# Minibinder substitutions at the acyl carrier protein interface

The target was an acyl carrier protein from Alphaproteobacteria, one of the small proteins that carry growing acyl chains during fatty acid synthesis.

Target sequence: MSATDHEQIFDKICELLVPYNPKKLAITRQSGIVTDLGVDSTAVFDLIMGLEDHYDISIPMEMVSDIKTVGELVNAVKQLISEQ

Starting binder, 65 residues: PPPPTRRERRTIRLLARFVPGAPPESLEEMAREYRALRGSGESIRAKRLLLRFLRENGLSYDALA

Predicted structure:
């Protein structure tokens, strides 16, 4: 919708990760979701469902498997929103 | 009973990847409960329900590894 959609999506992802980032590690677009943030499969499940619920999109699991960083997830969500 | 919604089918597919041996009725019930709790804003209860379901059906941390 606006030029800030990327920033809004990034902020939503960070919000969804709060319960799974108790040490409050800095999250950037380059942060590895598993490798740097250490989230487990329950956190990944909740993250995906939260994004799908918030944006009314469907994120294919094969796309999730290819996504390594927060920035890549932001881009994928942005693309899926635009296809609504 | 009404058929699952599009969003419920998404949740069912996701759950089936985490717990492939779970009965279809269990997946459907879990998806409905999870989405109902999320829809009412009970996010903490929704997360607890999910964790319990995954644990009770033999799933651990490395399901997506």
């Amino acid at each position: 919708m606006s030029a800030t959609d990327h920033e809004q999506i990034f902020d939503k992802i960070c919000e969804l990760l709060v319960p799974y980032n108790p040490k409050k590690l800095a999250i950037t677009r380059q942060s590895g979701i598993v490798t740097d943030l250490g989230v487990d499969s329950t956190a990944v499940f909740d993250l995906i469902m939260g994004l799908e619920d918030h944006y009314d999109i469907s994120i294919p699991m094969e796309m999730v498997s290819d996504i390594k960083t927060v920035g890549e997830l932001v881009n994928a969500v942005k693309q899926l929103i635009s296809e609504q | 009973p009404p058929p699952p919604t599009r969003r419920e089918r998404r949740t069912i597919r996701l759950l089936a990847r985490f717990v492939p041996g779970a009965p279809p009725e269990s997946l459907e019930e879990m998806a409905r409960e999870y989405r109902a709790l999320r829809g009412s804003g009970e996010s903490i209860r929704a997360k607890r329900l999910l964790l319990r379901f995954l644990r009770e059906n033999g799933l651990s941390y490395d399901a997506l590894a």

The site on the target was a mostly helical surface, with hydrophobic F45, I48, M49 and M61 bordered by acidic D46, E52, D53 and D56 and by polar S41 and T42. All structures and effects on binding were computed, and none was tested experimentally. Each design was made from the running best and compared with it, and substituted positions always refer to the binder.

## The hydrophobic patch and its borders

The first design combined F to L at position 18 with Y to I at position 34, and was predicted to be a worse binder than the start. Binder F18 had rested against target S41 and F45, while binder Y34 had touched target M49 and hydrogen bonded to D46. Both aromatic rings were lost, but without a reliable model of the complex their effects could not be separated.

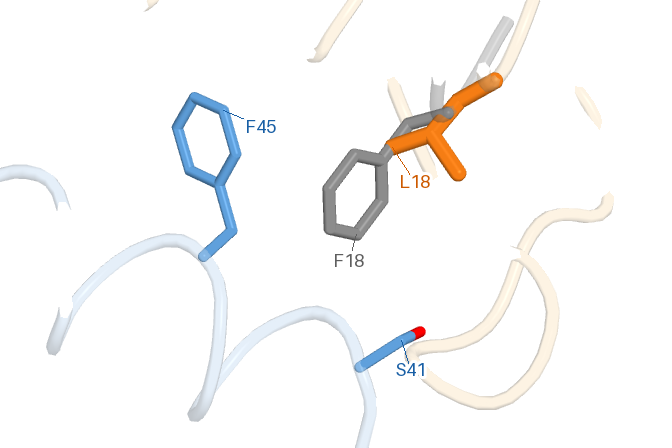
F to L at position 18, overlaid on the earlier pose near target S41 and F45, with the old side chain gray, the new one orange and target residues blue. Each close-up shows one of several predicted models, with close polar atoms joined by dashes; the text follows the consensus of the predictions, so the two can differ.

With R to V at position 10 and L to D at position 54, predicted binding went down. Binder R10 had formed a salt bridge with target E52 and a hydrogen bond to the backbone of I57, neither of which a valine side chain could make. Binder L54 had only grazed target T42, and aspartate there would add negative charge near an acidic protein. No dependable pose emerged to show which mattered more.

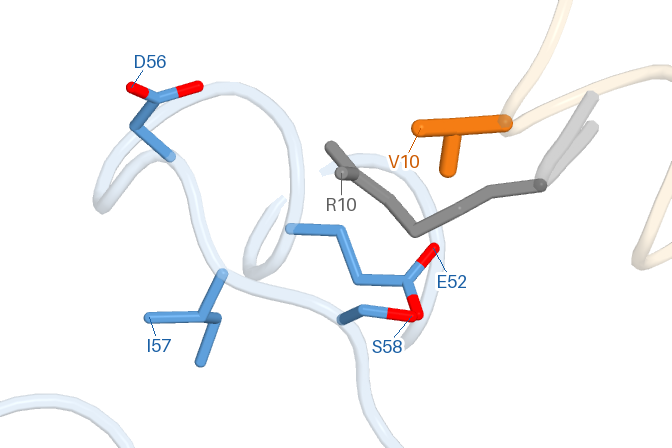
R to V at position 10, with target E52, D56, I57 and S58.

For Y to Q at position 34 alone, predicted affinity fell. Glutamine could in principle still donate a hydrogen bond to target D46, so the result suggested that the tyrosine's reach, or its ring against target M49, was important. The variant could not be placed with confidence, and the start remained the running best.

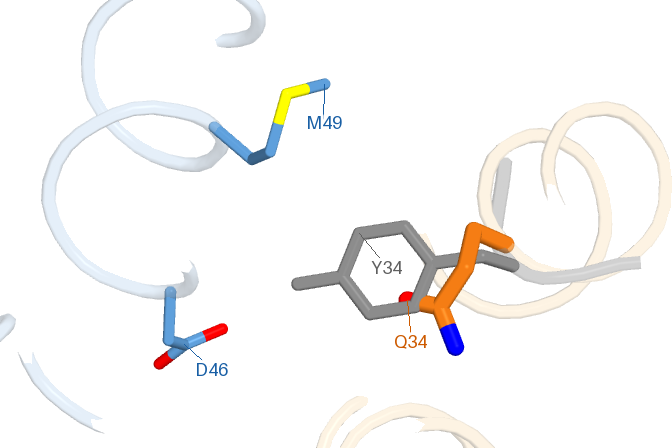
Y to Q at position 34, overlaid on the earlier pose near target D46 and M49.

L to F at position 54 greatly stabilized the modeled complex. Where leucine had merely brushed target T42, phenylalanine lay against S41, T42 and F45, probably filling space that the smaller side chain left open. Binder K47 also gained a salt bridge to target D40 and a hydrogen bond to T42, although binder R10 lost its bridge to target E52. This design became the running best, and F54 was carried forward.

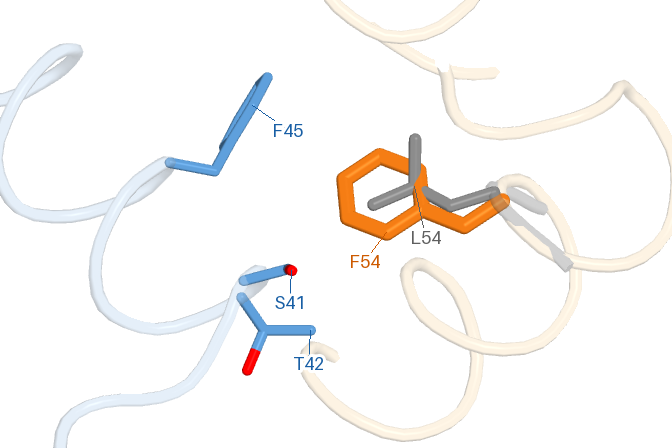
L to F at position 54, with the old binder overlaid on the new pose near target S41, T42 and F45.

The design with T to I at position 11 and F to I at position 18 was predicted to be a far worse binder than the running best. Binder T11 had hardly reached target F45 and M49, whereas binder F18 had sat against target F45 and M61. Losing the ring was a plausible cause, but the complex was too uncertain to rule out crowding at position 11.

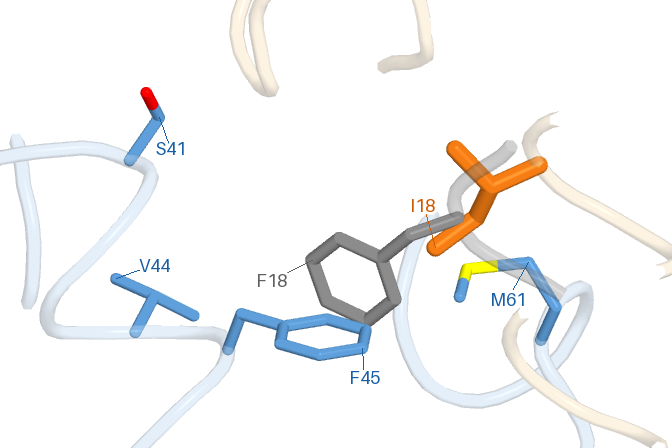
F to I at position 18, with target S41, V44, F45 and M61.

## The acidic rim

With R to M at position 38, predicted binding went down sharply. Arginine had paired with target D46. The variant adopted a different pose, with methionine only skimming target S58, I59 and P60, which suggested that the charge pair had helped to orient the binder.

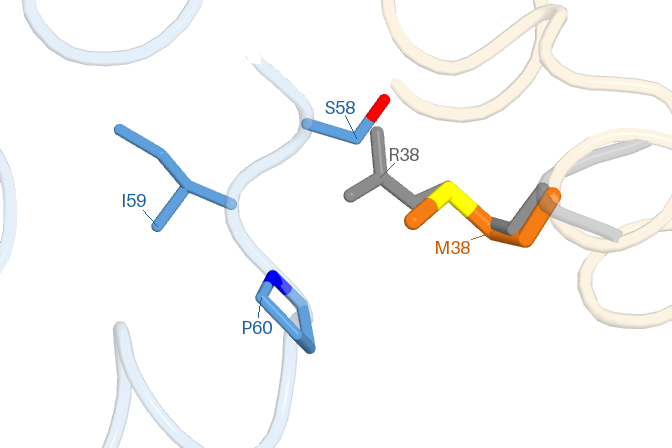
R to M at position 38, with the old binder overlaid on the new pose near target S58, I59 and P60.

For R to V at position 10, this time alone, computed affinity fell steeply. In the running best, this arginine had lain along target E52 and formed salt bridges with D53 and D56. Valine, short and uncharged, made only faint contact with target E52 and D53. New contacts from binder T11 and R35 to target M49 evidently did not compensate.

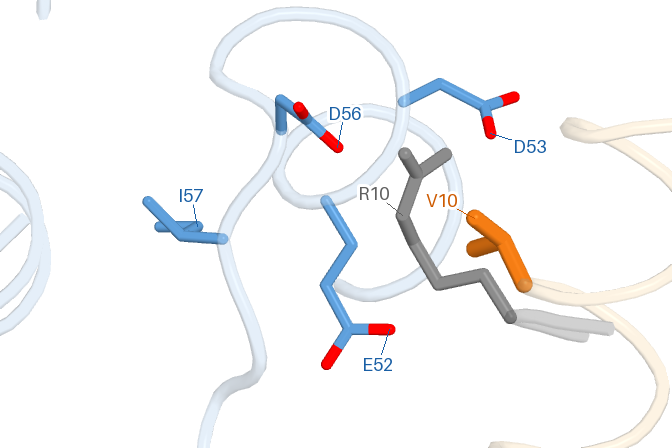
R to V at position 10, with target E52, D53, D56 and I57.

## The surface around target F45 and M61

L to I at position 15 strongly destabilized the predicted complex. Leucine had rested on target F45, and the variant had no trustworthy pose. Isoleucine has the same size but branches next to the backbone, so it may have suited the binder's first helix or the target's ring less well.

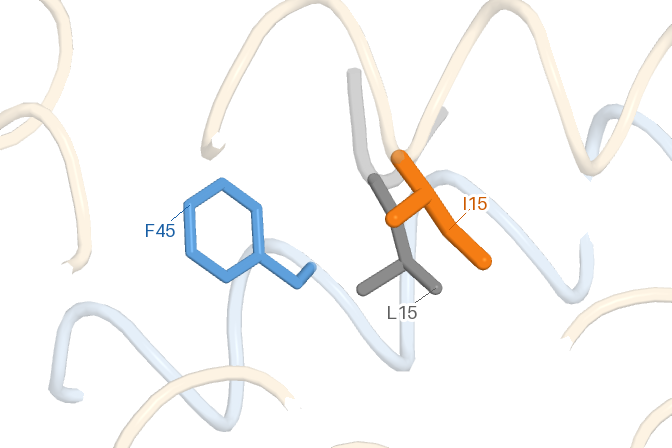
L to I at position 15, with target F45.

The design with R to F at position 17 and L to V at position 59 was predicted to be a better binder than the running best. Binder F17 kept the arginine's contact with target M61, offering an aromatic face of the kind that often suits methionine. Binder V59 gave up the leucine's contact with target S41. Meanwhile, binder R13 gained a salt bridge to target E52 and a hydrogen bond to the target backbone at I59. Neither substitution was tested alone, and both were carried forward.

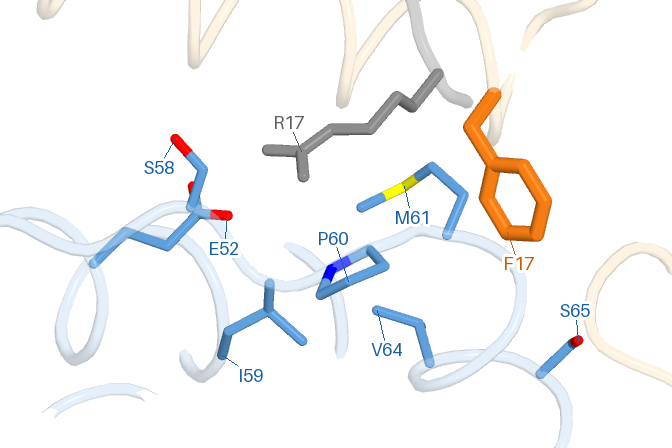
R to F at position 17, with target residues including E52, I59, M61 and V64.

With L to D at position 15 and F to Y at position 18, expected binding dropped a long way. Both original residues had contacted target F45, and the phenylalanine had also reached target S41 and V44. Burying a charge or a hydroxyl there would probably be costly, although no reliable pose was available to assign the loss.

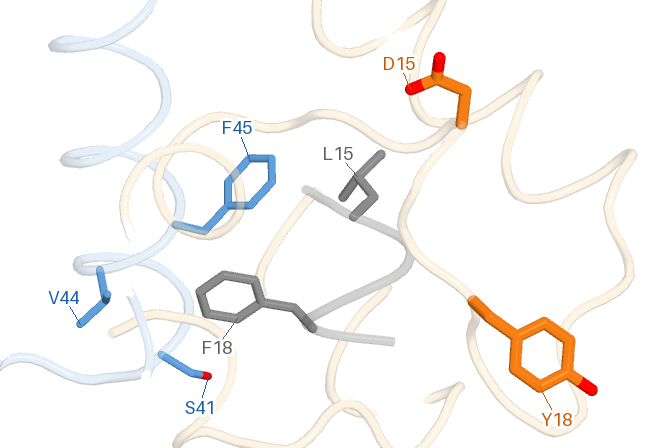
L to D at position 15 and F to Y at position 18, overlaid on the earlier pose near target S41, V44 and F45.

For L to F at position 14 with R to Q at position 38, predicted affinity fell far below the running best. Binder L14 had nestled among target F45, I48, M49 and M61, where a ring may have been too bulky. Neutral glutamine also could not keep the salt bridge to target D46. Either could have explained the result, and the variant's placement was uncertain.

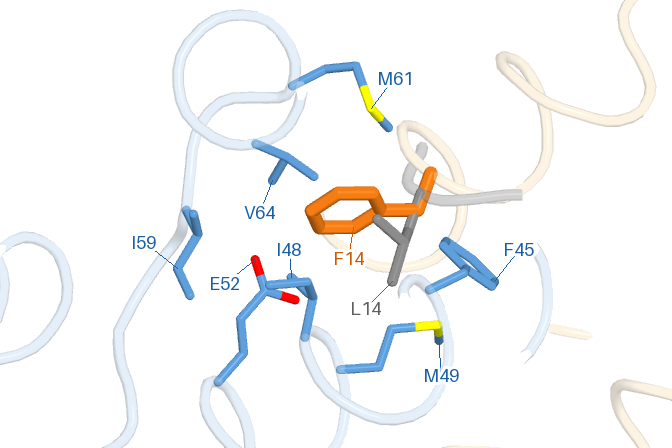
L to F at position 14, with target residues including F45, I48, M49 and M61.

## The flanks of the site and the pocket between them

L to A at position 51 left the modeled stability of the complex about unchanged. Leucine had pressed against target T42, which alanine scarcely reached. New salt bridges, from binder R38 to target D53 and from binder K47 to target D46, may have offset that loss, or the contact may have contributed little. The running best stayed as it was.

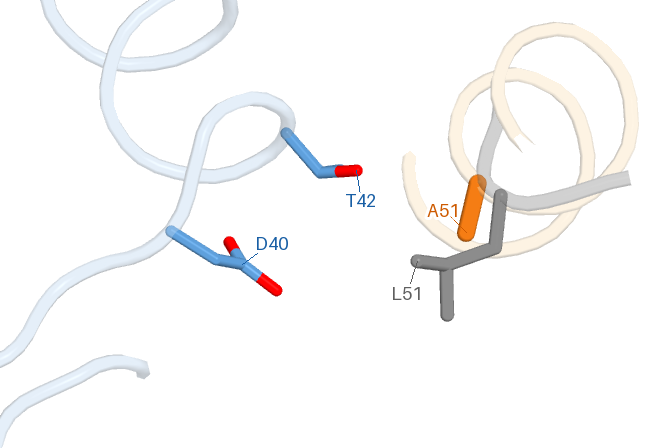
L to A at position 51, with target D40 and T42.

The design with R to L at position 10 was predicted to be a worse binder than the running best. Arginine had bridged to target D53 and D56 and hydrogen bonded to the backbone of E52 and I57. Leucine only brushed target I57 and S58. As with valine, a hydrophobic side chain appeared unable to replace that polar network.

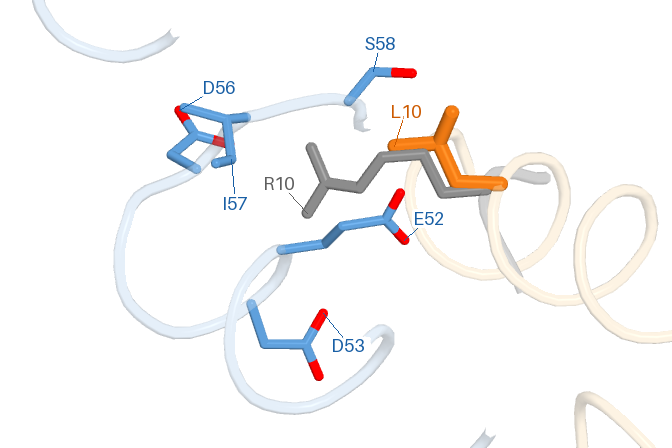
R to L at position 10, with target E52, D53, D56, I57 and S58.

With L to R at position 14 and Y to L at position 61, computed binding went down sharply. Binder R14 kept the leucine's hydrophobic neighbors and bonded to target E52 and the backbone of I59, but binder R13 lost those same interactions. The design thus seemed to put a charge in a nonpolar pocket for no net gain. Binder Y61 had packed against target S41 and shared a backbone hydrogen bond with it, whereas leucine only grazed target D40, so either substitution could have been costly.

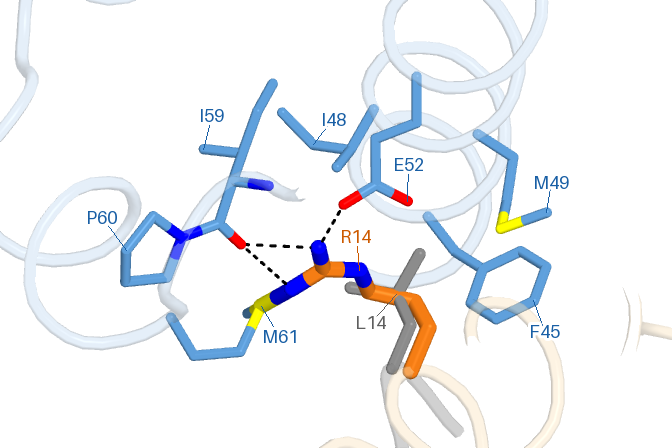
L to R at position 14, with target residues including F45, M49, E52 and I59.

For L to A at position 51 with L to E at position 64, predicted affinity rose. Binder position 64, in a loop, traded a hydrophobic contact with target V44 for a salt bridge with target K68. Binder A51 again hardly touched target T42, and binder F54 regained a contact with target F45. Because the alanine alone had been neutral, the glutamate was the likely source of the gain. Both substitutions entered the running best.

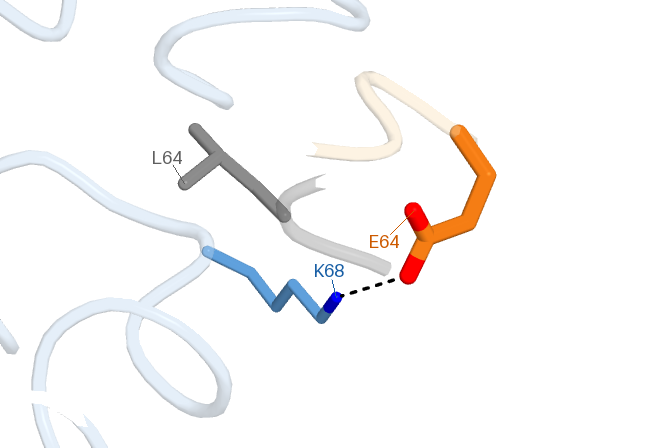
L to E at position 64, with the old binder overlaid on the new pose near target K68.

## The ends of the binder's first helix

R to Y at position 7 greatly destabilized the modeled complex. Arginine had formed a salt bridge with target D56, lain against D53 and hydrogen bonded to its backbone. Tyrosine made only glancing contact with target D56, and binder R10 lost its packing against target I57 and S58. This acidic edge appeared to need the positive charge.

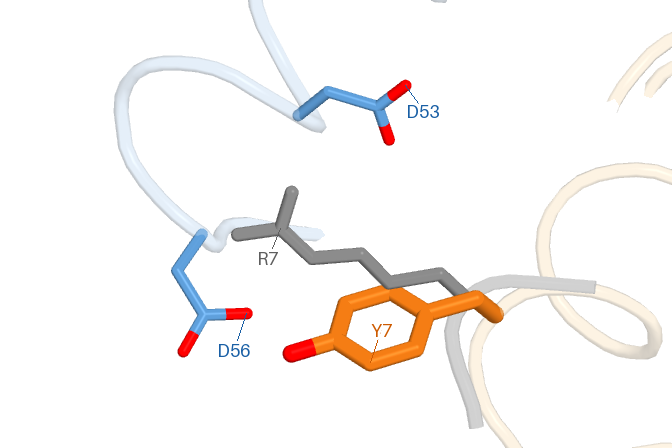
R to Y at position 7, with target D53 and D56.

The design with R to Y at position 6 and F to V at position 18 was predicted to be a far worse binder than the running best. Tyrosine replaced a salt bridge to target D56 with slight contact at D56 and S58. Valine had no consistent contact where phenylalanine had covered target S41, V44 and F45. Charge pairing and packing were lost together, so neither could be singled out.

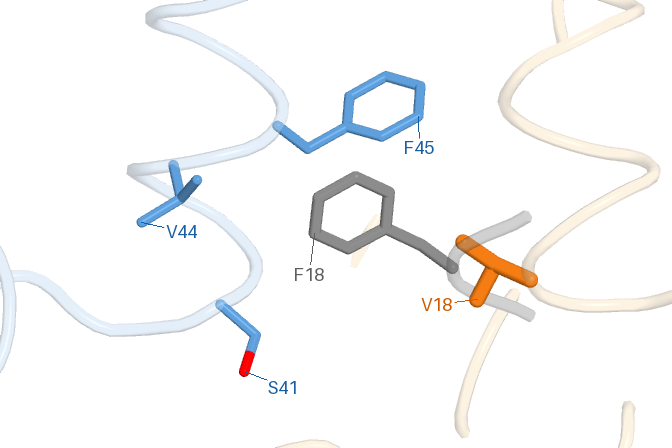
F to V at position 18, with target S41, V44 and F45.

## The whole interface

The best design overall carried R to F at position 17, L to A at 51, L to F at 54, L to V at 59 and L to E at 64. It was predicted to bind far better than the start, and its interface was modeled with confidence.

Final binder: PPPPTRRERRTIRLLAFFVPGAPPESLEEMAREYRALRGSGESIRAKRLLARFFRENGVSYDAEA

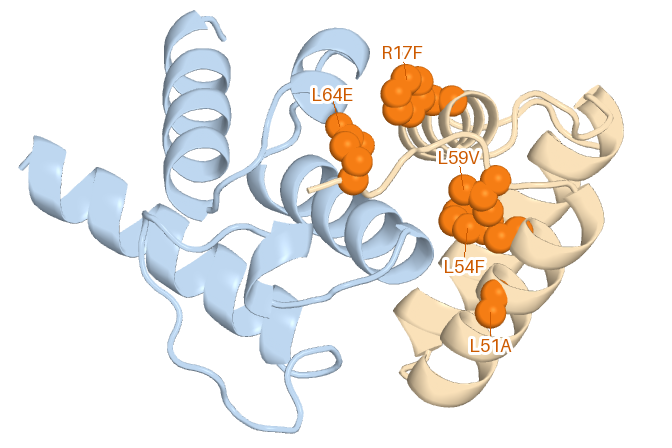
The final complex, with the target pale blue, the binder pale orange and side chains that differ from the start as orange spheres.

The predictions favored a closely fitted hydrophobic center. Binder L14 sat among target F45, I48, M49 and M61, while binder L15, F18, Y34, L50 and F54 gathered around target F45. Phenylalanine at position 54 gave the clearest single gain. Phenylalanine at 17, against target M61 and V64, was supported only as part of a pair, and position 51 tolerated alanine.

Around that center, the predictions favored complementary charges: binder arginines at 6, 7, 10, 13 and 35 facing target E52, D53 and D56, arginine at 38 facing target D46, and glutamate at 64 facing target K68. Single substitutions argued against uncharged replacements at 7, 10 and 38, isoleucine at 15 and glutamine at 34. Paired substitutions argued, less directly, against enlarging or charging position 14 and against replacing the phenylalanine at 18.